Shaping a nanobody against a BrnT family toxin

The site on this bacterial BrnT family toxin poses a problem of mixed chemistry. Acidic side chains and exposed backbone, which need polar partners once water is displaced, lie beside aromatic and aliphatic groups that favor nonpolar company. Every structure and binding outcome here is a computed prediction, and none comes from an assay.

Target sequence: MAITYDFAKSVKNVDQRGLSFGLVHRFDWDSALILVDNRREYNEARYQALGTIENRLHMLVFTMRGDDIRVISLRKANGREKARYEEARPRID

Starting nanobody: EVQLVESGGGVVQPGGSLRLSCAASGFTSTTLVSYWYRQAAGIERELIARISLSGSTAYVDSVKGRFTISRDNSENTMYLQMNSLRAEDTGLYYCAKKIISSDGREPLRIWGQGTLVTVSS

The predicted pose of the binder on its target:
Amino acid sequence: MAITYDFAKSVKNVDQRGLSFGLVHRFDWDSALILVDNRREYNEARYQALGTIENRLHMLVFTMRGDDIRVISLRKANGREKARYEEARPRID
Amino acid sequence: EVQLVESGGGVVQPGGSLRLSCAASGFTSTTLVSYWYRQAAGIERELIARISLSGSTAYVDSVKGRFTISRDNSENTMYLQMNSLRAEDTGLYYCAKKIISSDGREPLRIWGQGTLVTVSS
Repeated sequence: MAITYDFAKSVKNVDQRGLSFGLVHRFDWDSALILVDNRREYNEARYQALGTIENRLHMLVFTMRGDDIRVISLRKANGREKARYEEARPRID
Repeated sequence: EVQLVESGGGVVQPGGSLRLSCAASGFTSTTLVSYWYRQAAGIERELIARISLSGSTAYVDSVKGRFTISRDNSENTMYLQMNSLRAEDTGLYYCAKKIISSDGREPLRIWGQGTLVTVSS
């Protein structure tokens, strides 16, 4: 099981946002709010995860490739996402 | 169907050690976080340790320095090494996992049945 990504997209994300996709290795999966877009029965599953990296909330978009997580995008969370995270997250799983 | 089976529980004297195992079986899935919980009689289940996808670990203060969570590289088995056991560590120990699957199902938390640890002289 690994975290994988397109290297060129990661470099572009560093240029645009200062965030390497390699930072996903530090993502707090335990506390993350994870959502699936499953309105379409046969669409490839795409996950949105609001979670912290080094105590800062981020929005991570990823898919599954076999047992591996494939990073699609990573950015800092905005104010609406921060509010959603605090309101919707269960206190303990 | 994914199932978790704990093993390695038993009776041990104070100061002793035990190693618990949690084996996952069934459909292939990706584990985002693995957990160990314990439950003493009459008390609610307590999270004691976790290990995330990236190998990052965390422990409650009462077990920190004495217990170690780990997993093998095949990811089907995780462990809890318990050293310097105390009477208050007595309880039923459960493993749990936060998982996702490639078929687009909602993330799930699944639980094992528990393995009993008794620390007594």

Numbering runs sequentially along each chain, without an antibody scheme. Each variant is made from and compared with the incumbent, the best design so far.

Problem. Would the S29G, L32W, S54A, S101F variant be a stronger or weaker candidate for binding?

Solution. Weaker, by prediction, so the starting design stays. In its three binding loops, Ser29 and Leu32 (CDR1) respectively graze target Asp67 and rest on target Trp29, Ser54 (CDR2) hydrogen-bonds to the target's His25 backbone, and the Ser101 backbone (CDR3) bonds to target Tyr47. The variant cannot be placed reliably, and no single swap can be blamed.

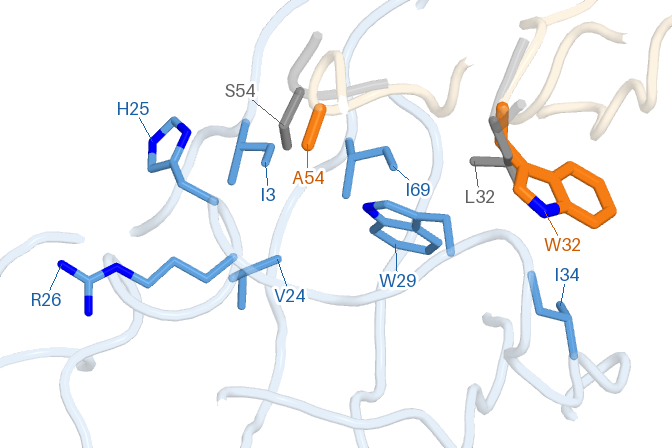
L32W and S54A near target His25 and Trp29, with old side chains gray, new ones orange and target residues blue. Throughout, dashed lines are the polar contacts of just the one model drawn; the discussion ignores those that don't recur across predictions.

Problem. Is binding enhanced by S52Q, L53F, S54D and E106G?

Solution. Yes, predicted binding is enhanced, and this variant becomes the incumbent. In CDR2, Ser52 has no steady partner, whereas the longer Gln52 hydrogen-bonds to target Asp28 and the target's Trp29 and Asp30 backbone. Phe53 keeps leucine's contacts with target Met1 and Ile69, trading target Trp29 for Ala2 and Ile3. Asp54 loses the bond to target His25, and CDR3 position 106 skims target Val36 either way. Gln52 and Phe53 plausibly supply the gain, though neither is isolated here.

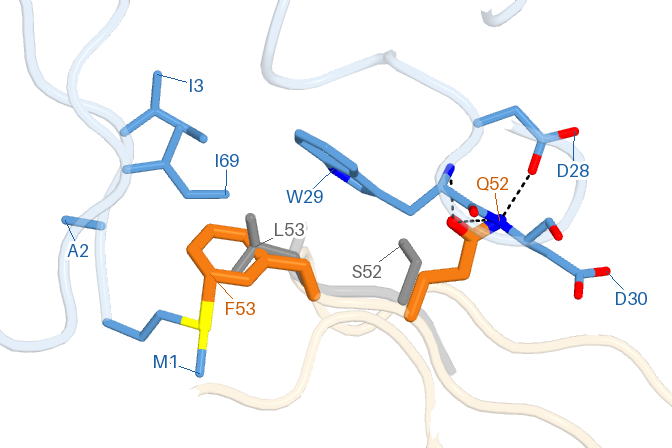
L53F and S52Q beside target Met1, Ile3, Asp28 and Trp29.

Problem. Is the Q52M, K98L, D103S, G104L variant a poorer binder than the incumbent?

Solution. Yes, it is predicted to be far poorer, with no dependable pose. Methionine cannot replace Gln52's hydrogen bonds, nor leucine those from CDR3 Lys98 to the target backbone at Trp29, Asp30 and Ala32. These losses probably outweigh changes at binder Asp103 and Gly104, which make little contact.

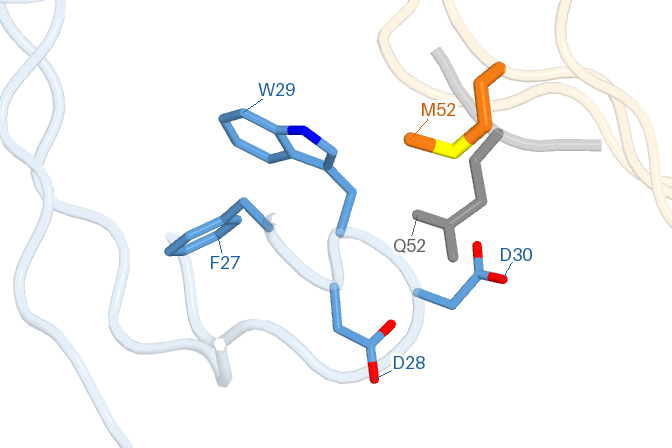
Q52M beside target Asp28, Trp29 and Asp30.

Problem. Would Q52F, K98R, G106V and P107V make a stronger or weaker candidate?

Solution. Far weaker, the prediction suggests, and its placement is uncertain. Phenylalanine lacks Gln52's amide, and arginine, though still positive, may fit Lys98's backbone partners poorly. CDR3 also gives up Pro107, which lies against target Ile34, and Gly106, which brushes target Val36, so the causes are entangled.

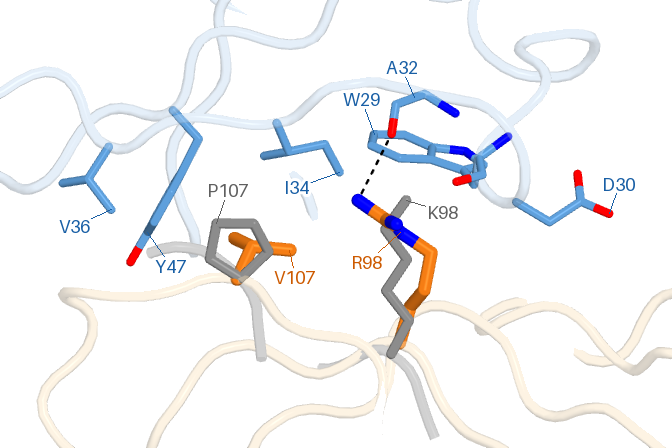
K98R and P107V near target Asp30, Ala32 and Ile34.

Problem. Is binding enhanced by D54S?

Solution. Yes, modelled binding improves, and the swap is carried forward. Binder Asp54 only grazes target His25 and Ser54 has no steady partner, so contacts do not explain the gain. Removing a negative charge near an acidic target loop may help.

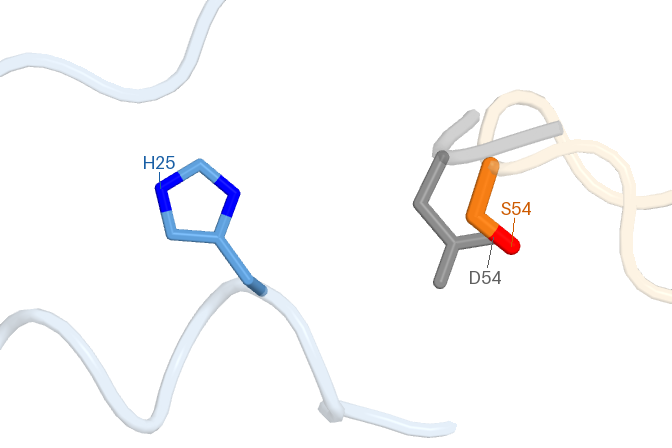
D54S beside target His25.

Problem. Is the R50I, F53V, I100T, S101G variant a poorer binder?

Solution. Yes, far poorer by prediction, with no settled pose. The incumbent's Arg50 (CDR2) forms a salt bridge with target Asp30, its Phe53 covers target Met1 and Ile3, and its Ile100 (CDR3) nestles against target Tyr47, Phe62 and Met64. Losing charge and nonpolar bulk probably hurts, whereas glycine could in principle keep Ser101's backbone bond.

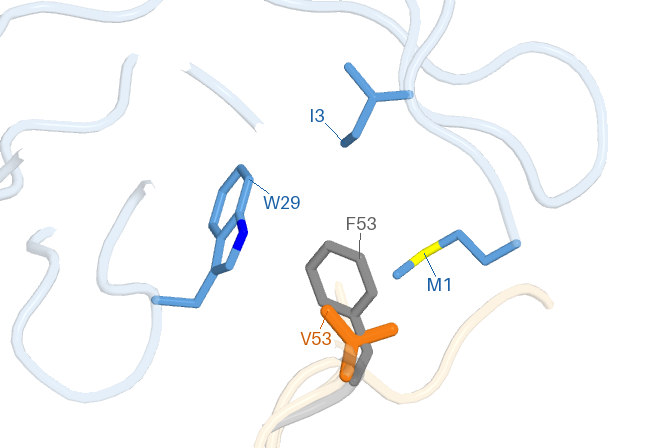
F53V overlaid on the earlier pose, near target Met1, Ile3 and Trp29.

Problem. Would L32Y with Q52V make a stronger or weaker candidate?

Solution. Far weaker, as computed, and no trustworthy complex emerges. Valine cannot reproduce Gln52's bonds to target Asp28 and Trp29, and tyrosine may be too bulky where Leu32 meets target Trp29. Either swap could be responsible.

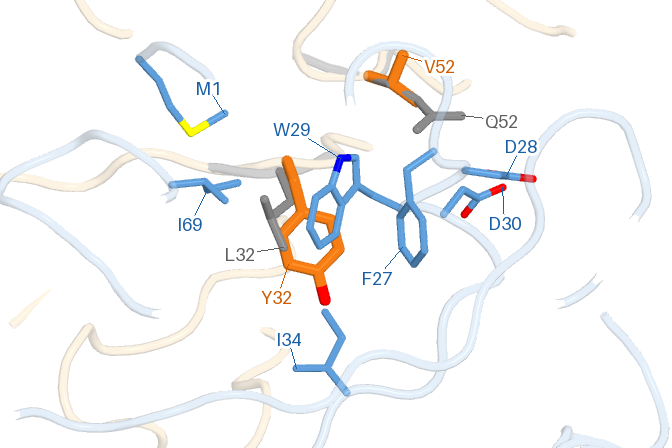
L32Y and Q52V overlaid on the earlier pose, near target Asp28 and Trp29.

Problem. Is binding enhanced by Q52R with G104F?

Solution. No, predicted binding is greatly diminished, and the new contacts are unresolved. Arginine might seem suited to the acidic loop, but may miss Gln52's bonding geometry. Phenylalanine could also strain CDR3 at Gly104, whose backbone now bonds to target Tyr47 in the incumbent.

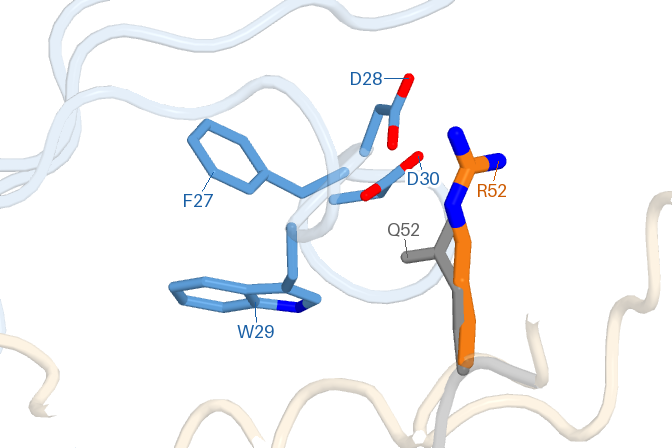
Q52R overlaid on the earlier pose, near target Asp28 and Asp30.

Problem. Is the T31W variant a poorer binder?

Solution. Yes, it is expected to be far poorer. Both side chains at this CDR1 position merely brush target Met1, but the pose shifts and binder Tyr35 loses its packing against target Asp30. The large ring apparently disturbs the interface without adding useful contact.

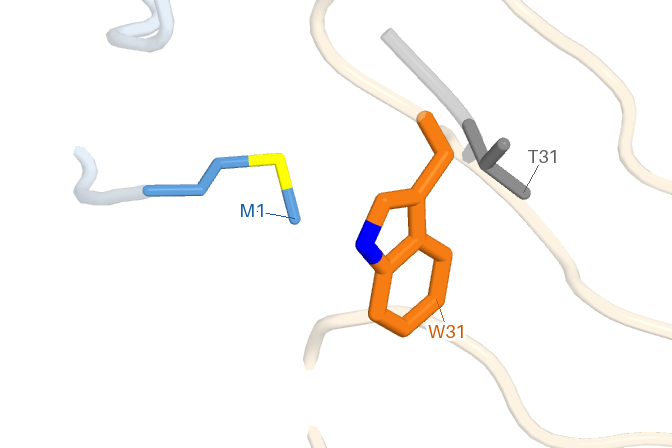
T31W beside target Met1.

Problem. Would L32D make a stronger or weaker candidate?

Solution. Far weaker in the prediction, which finds no convincing pose. This lone swap replaces the leucine lying against target Trp29 with a carboxylate, which is probably costly to bury against an aromatic ring in an acidic loop.

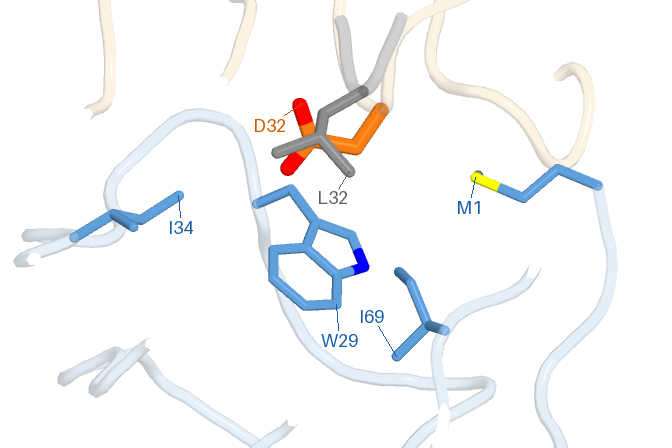
L32D overlaid on the earlier pose, near target Trp29 and Ile34.

Problem. Is binding enhanced by Q52L, K98F, D103S and G104H?

Solution. No, computed binding falls sharply, leaving the arrangement unclear. Nonpolar replacements for binder Gln52 and Lys98 cannot supply their hydrogen bonds, the likeliest cause. Replacing Gly104, bonded to target Tyr47, or Asp103, in glancing contact with target Ala45, may contribute.

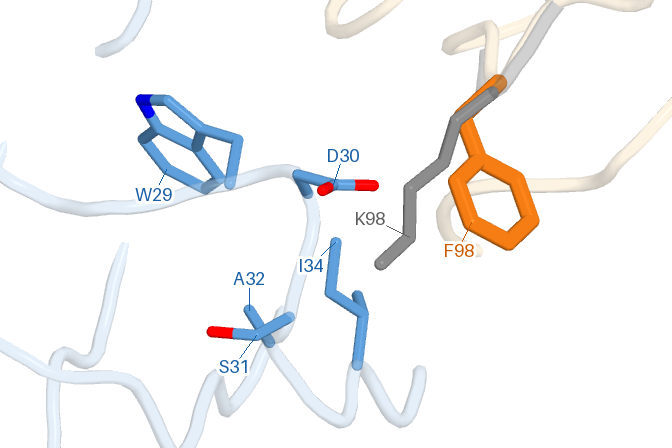
K98F overlaid on the earlier pose, near target Trp29, Asp30 and Ala32.

Problem. Is the L32R, R50A variant a poorer binder?

Solution. Yes, far poorer as modelled, with no reliable placement. One swap puts a charge where Leu32 meets target Trp29, and the other removes the salt bridge partner of target Asp30. Their separate costs are unknown.

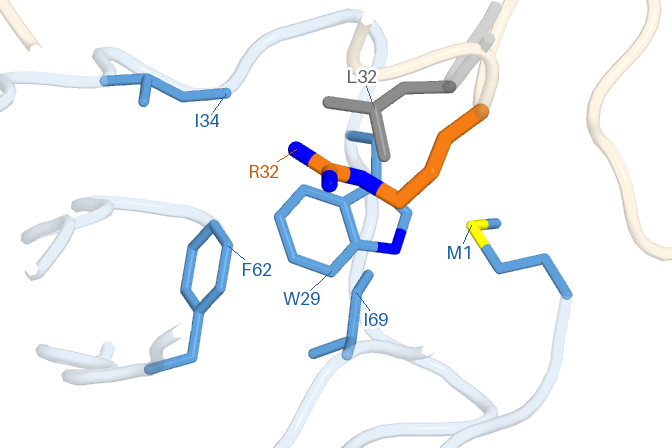
L32R overlaid on the earlier pose, near target Trp29, Ile34 and Phe62.

Problem. Would R50D, F53Y, I100F and G104Y make a stronger or weaker candidate?

Solution. Far weaker, by prediction, and its pose is doubtful. Reversing Arg50's charge probably repels target Asp30. The other swaps enlarge binder residues already in contact: Phe53 with target Met1 and Ile3, and Ile100 and Gly104 with target Tyr47. Crowding may therefore add to the loss.

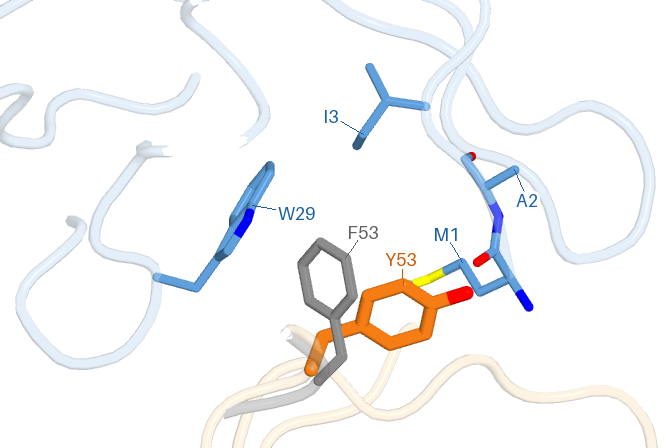
F53Y overlaid on the earlier pose, near target Met1, Ala2 and Ile3.

Problem. Is binding enhanced by Q52N, F53L, K98L and I100Y?

Solution. No, it is predicted to be much diminished, without a clear binding mode. Asparagine keeps Gln52's amide but may fall short of target Asp28, and Leu98 cannot make lysine's hydrogen bonds. The binder's nonpolar contacts at Phe53 and Ile100 are altered too, so no cause is isolated.

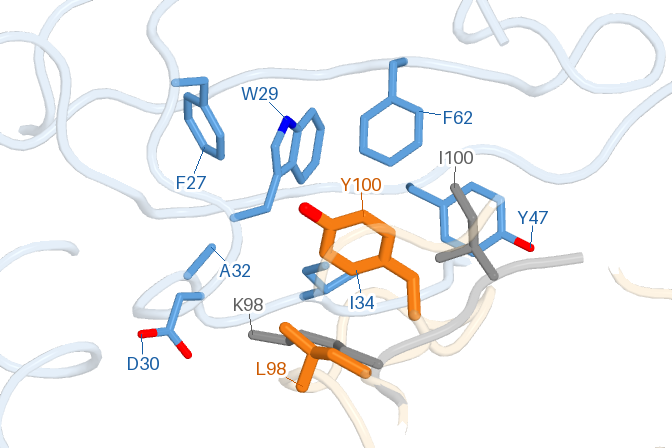
I100Y and K98L overlaid on the earlier pose, near target Asp30, Tyr47 and Phe62.

Problem. Is the S101F, S102W variant a poorer binder?

Solution. No, it is predicted to be about equivalent, and the incumbent stays. Phe101 keeps serine's bond to target Tyr47, which uses the binder's backbone. Where Ser102 skims target Ala45 and Tyr47, Trp102 lies against target Met64, Gly66 and Asp67 and bonds to that glycine's backbone. Binder Ser54 also engages target His25. Why these extra contacts bring no net gain is unclear.

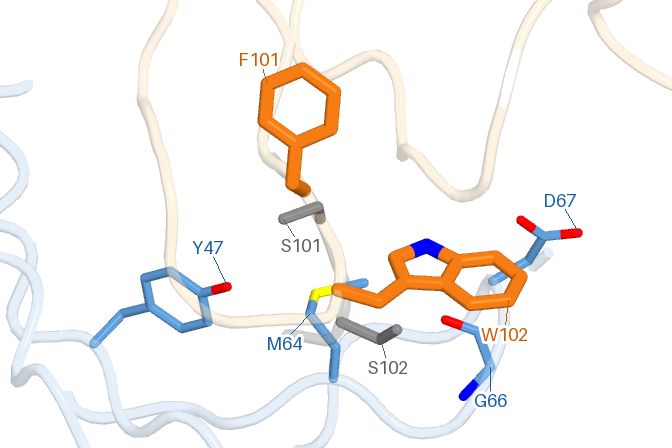
S102W and S101F near target Tyr47, Met64, Gly66 and Asp67.

Problem. Would Q52A make a stronger or weaker candidate?

Solution. Far weaker, as computed, with no secure pose. This swap isolates binder Gln52, and suggests that its hydrogen bonds to target Asp28 and the target's Trp29 backbone are central to the incumbent's interface.

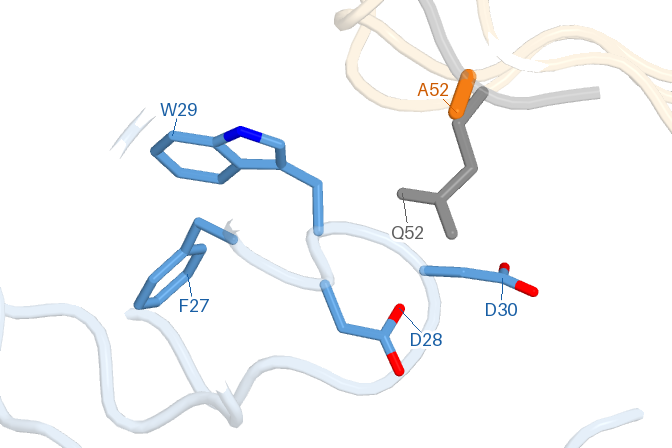
Q52A beside target Asp28, Trp29 and Asp30.

Problem. Is binding enhanced by G104L with G106E?

Solution. Yes, predicted binding is enhanced, and both swaps are kept. Leu104 gives up glycine's bond to target Tyr47 and just grazes target Val36. Glu106 brushes target Ile34 and Leu35, where glycine has no steady contact. Elsewhere, binder Arg105 gains a backbone-to-backbone hydrogen bond with target Val36, and binder Ser54 packs against target His25 and bonds to its backbone. Replacing two flexible glycines may settle CDR3 along the target strand, though neither swap earns the credit alone.

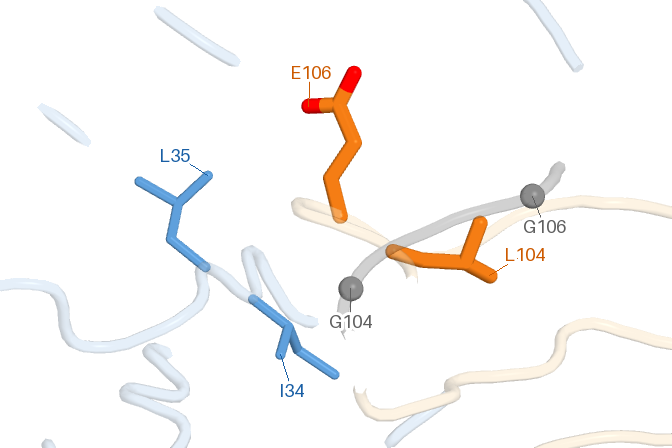
G104L and G106E near target Ile34 and Leu35, with the old binder overlaid on the new pose.

This variant is the best overall and is predicted to bind far better than the start, from which it differs by S52Q, L53F and G104L.

Final nanobody: EVQLVESGGGVVQPGGSLRLSCAASGFTSTTLVSYWYRQAAGIERELIARIQFSGSTAYVDSVKGRFTISRDNSENTMYLQMNSLRAEDTGLYYCAKKIISSDLREPLRIWGQGTLVTVSS

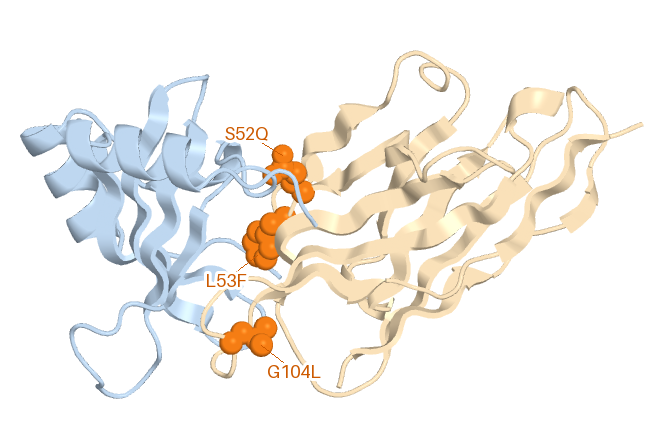
The whole final complex, with the target pale blue, the binder pale orange and side chains that differ from the start as orange spheres.

The predictions favor a binder that surrounds the target loop from Asp28 to Ala32 with polar partners: an amide at Gln52, a positive charge at Arg50, and hydrogen-bond donors at Tyr35 and Lys98. Around these they favor nonpolar packing, with Leu32 and Val33 on target Trp29, Phe53 on the target's N-terminus and Ile69, Ile100 on target Tyr47 and Phe62, and Pro107 on target Ile34. Single swaps support Leu32 and Gln52, while the others rest on grouped swaps or contacts alone. In CDR3, the preferred design pairs Leu104 with Glu106 and bonds to the target through its backbone.

The predictions disfavor aspartate at binder position 32 or 54, tryptophan at 31, loss of the glutamine at 52, and combinations that replace Arg50 or Lys98. They favor preserving this polar network over simply adding contact with larger side chains.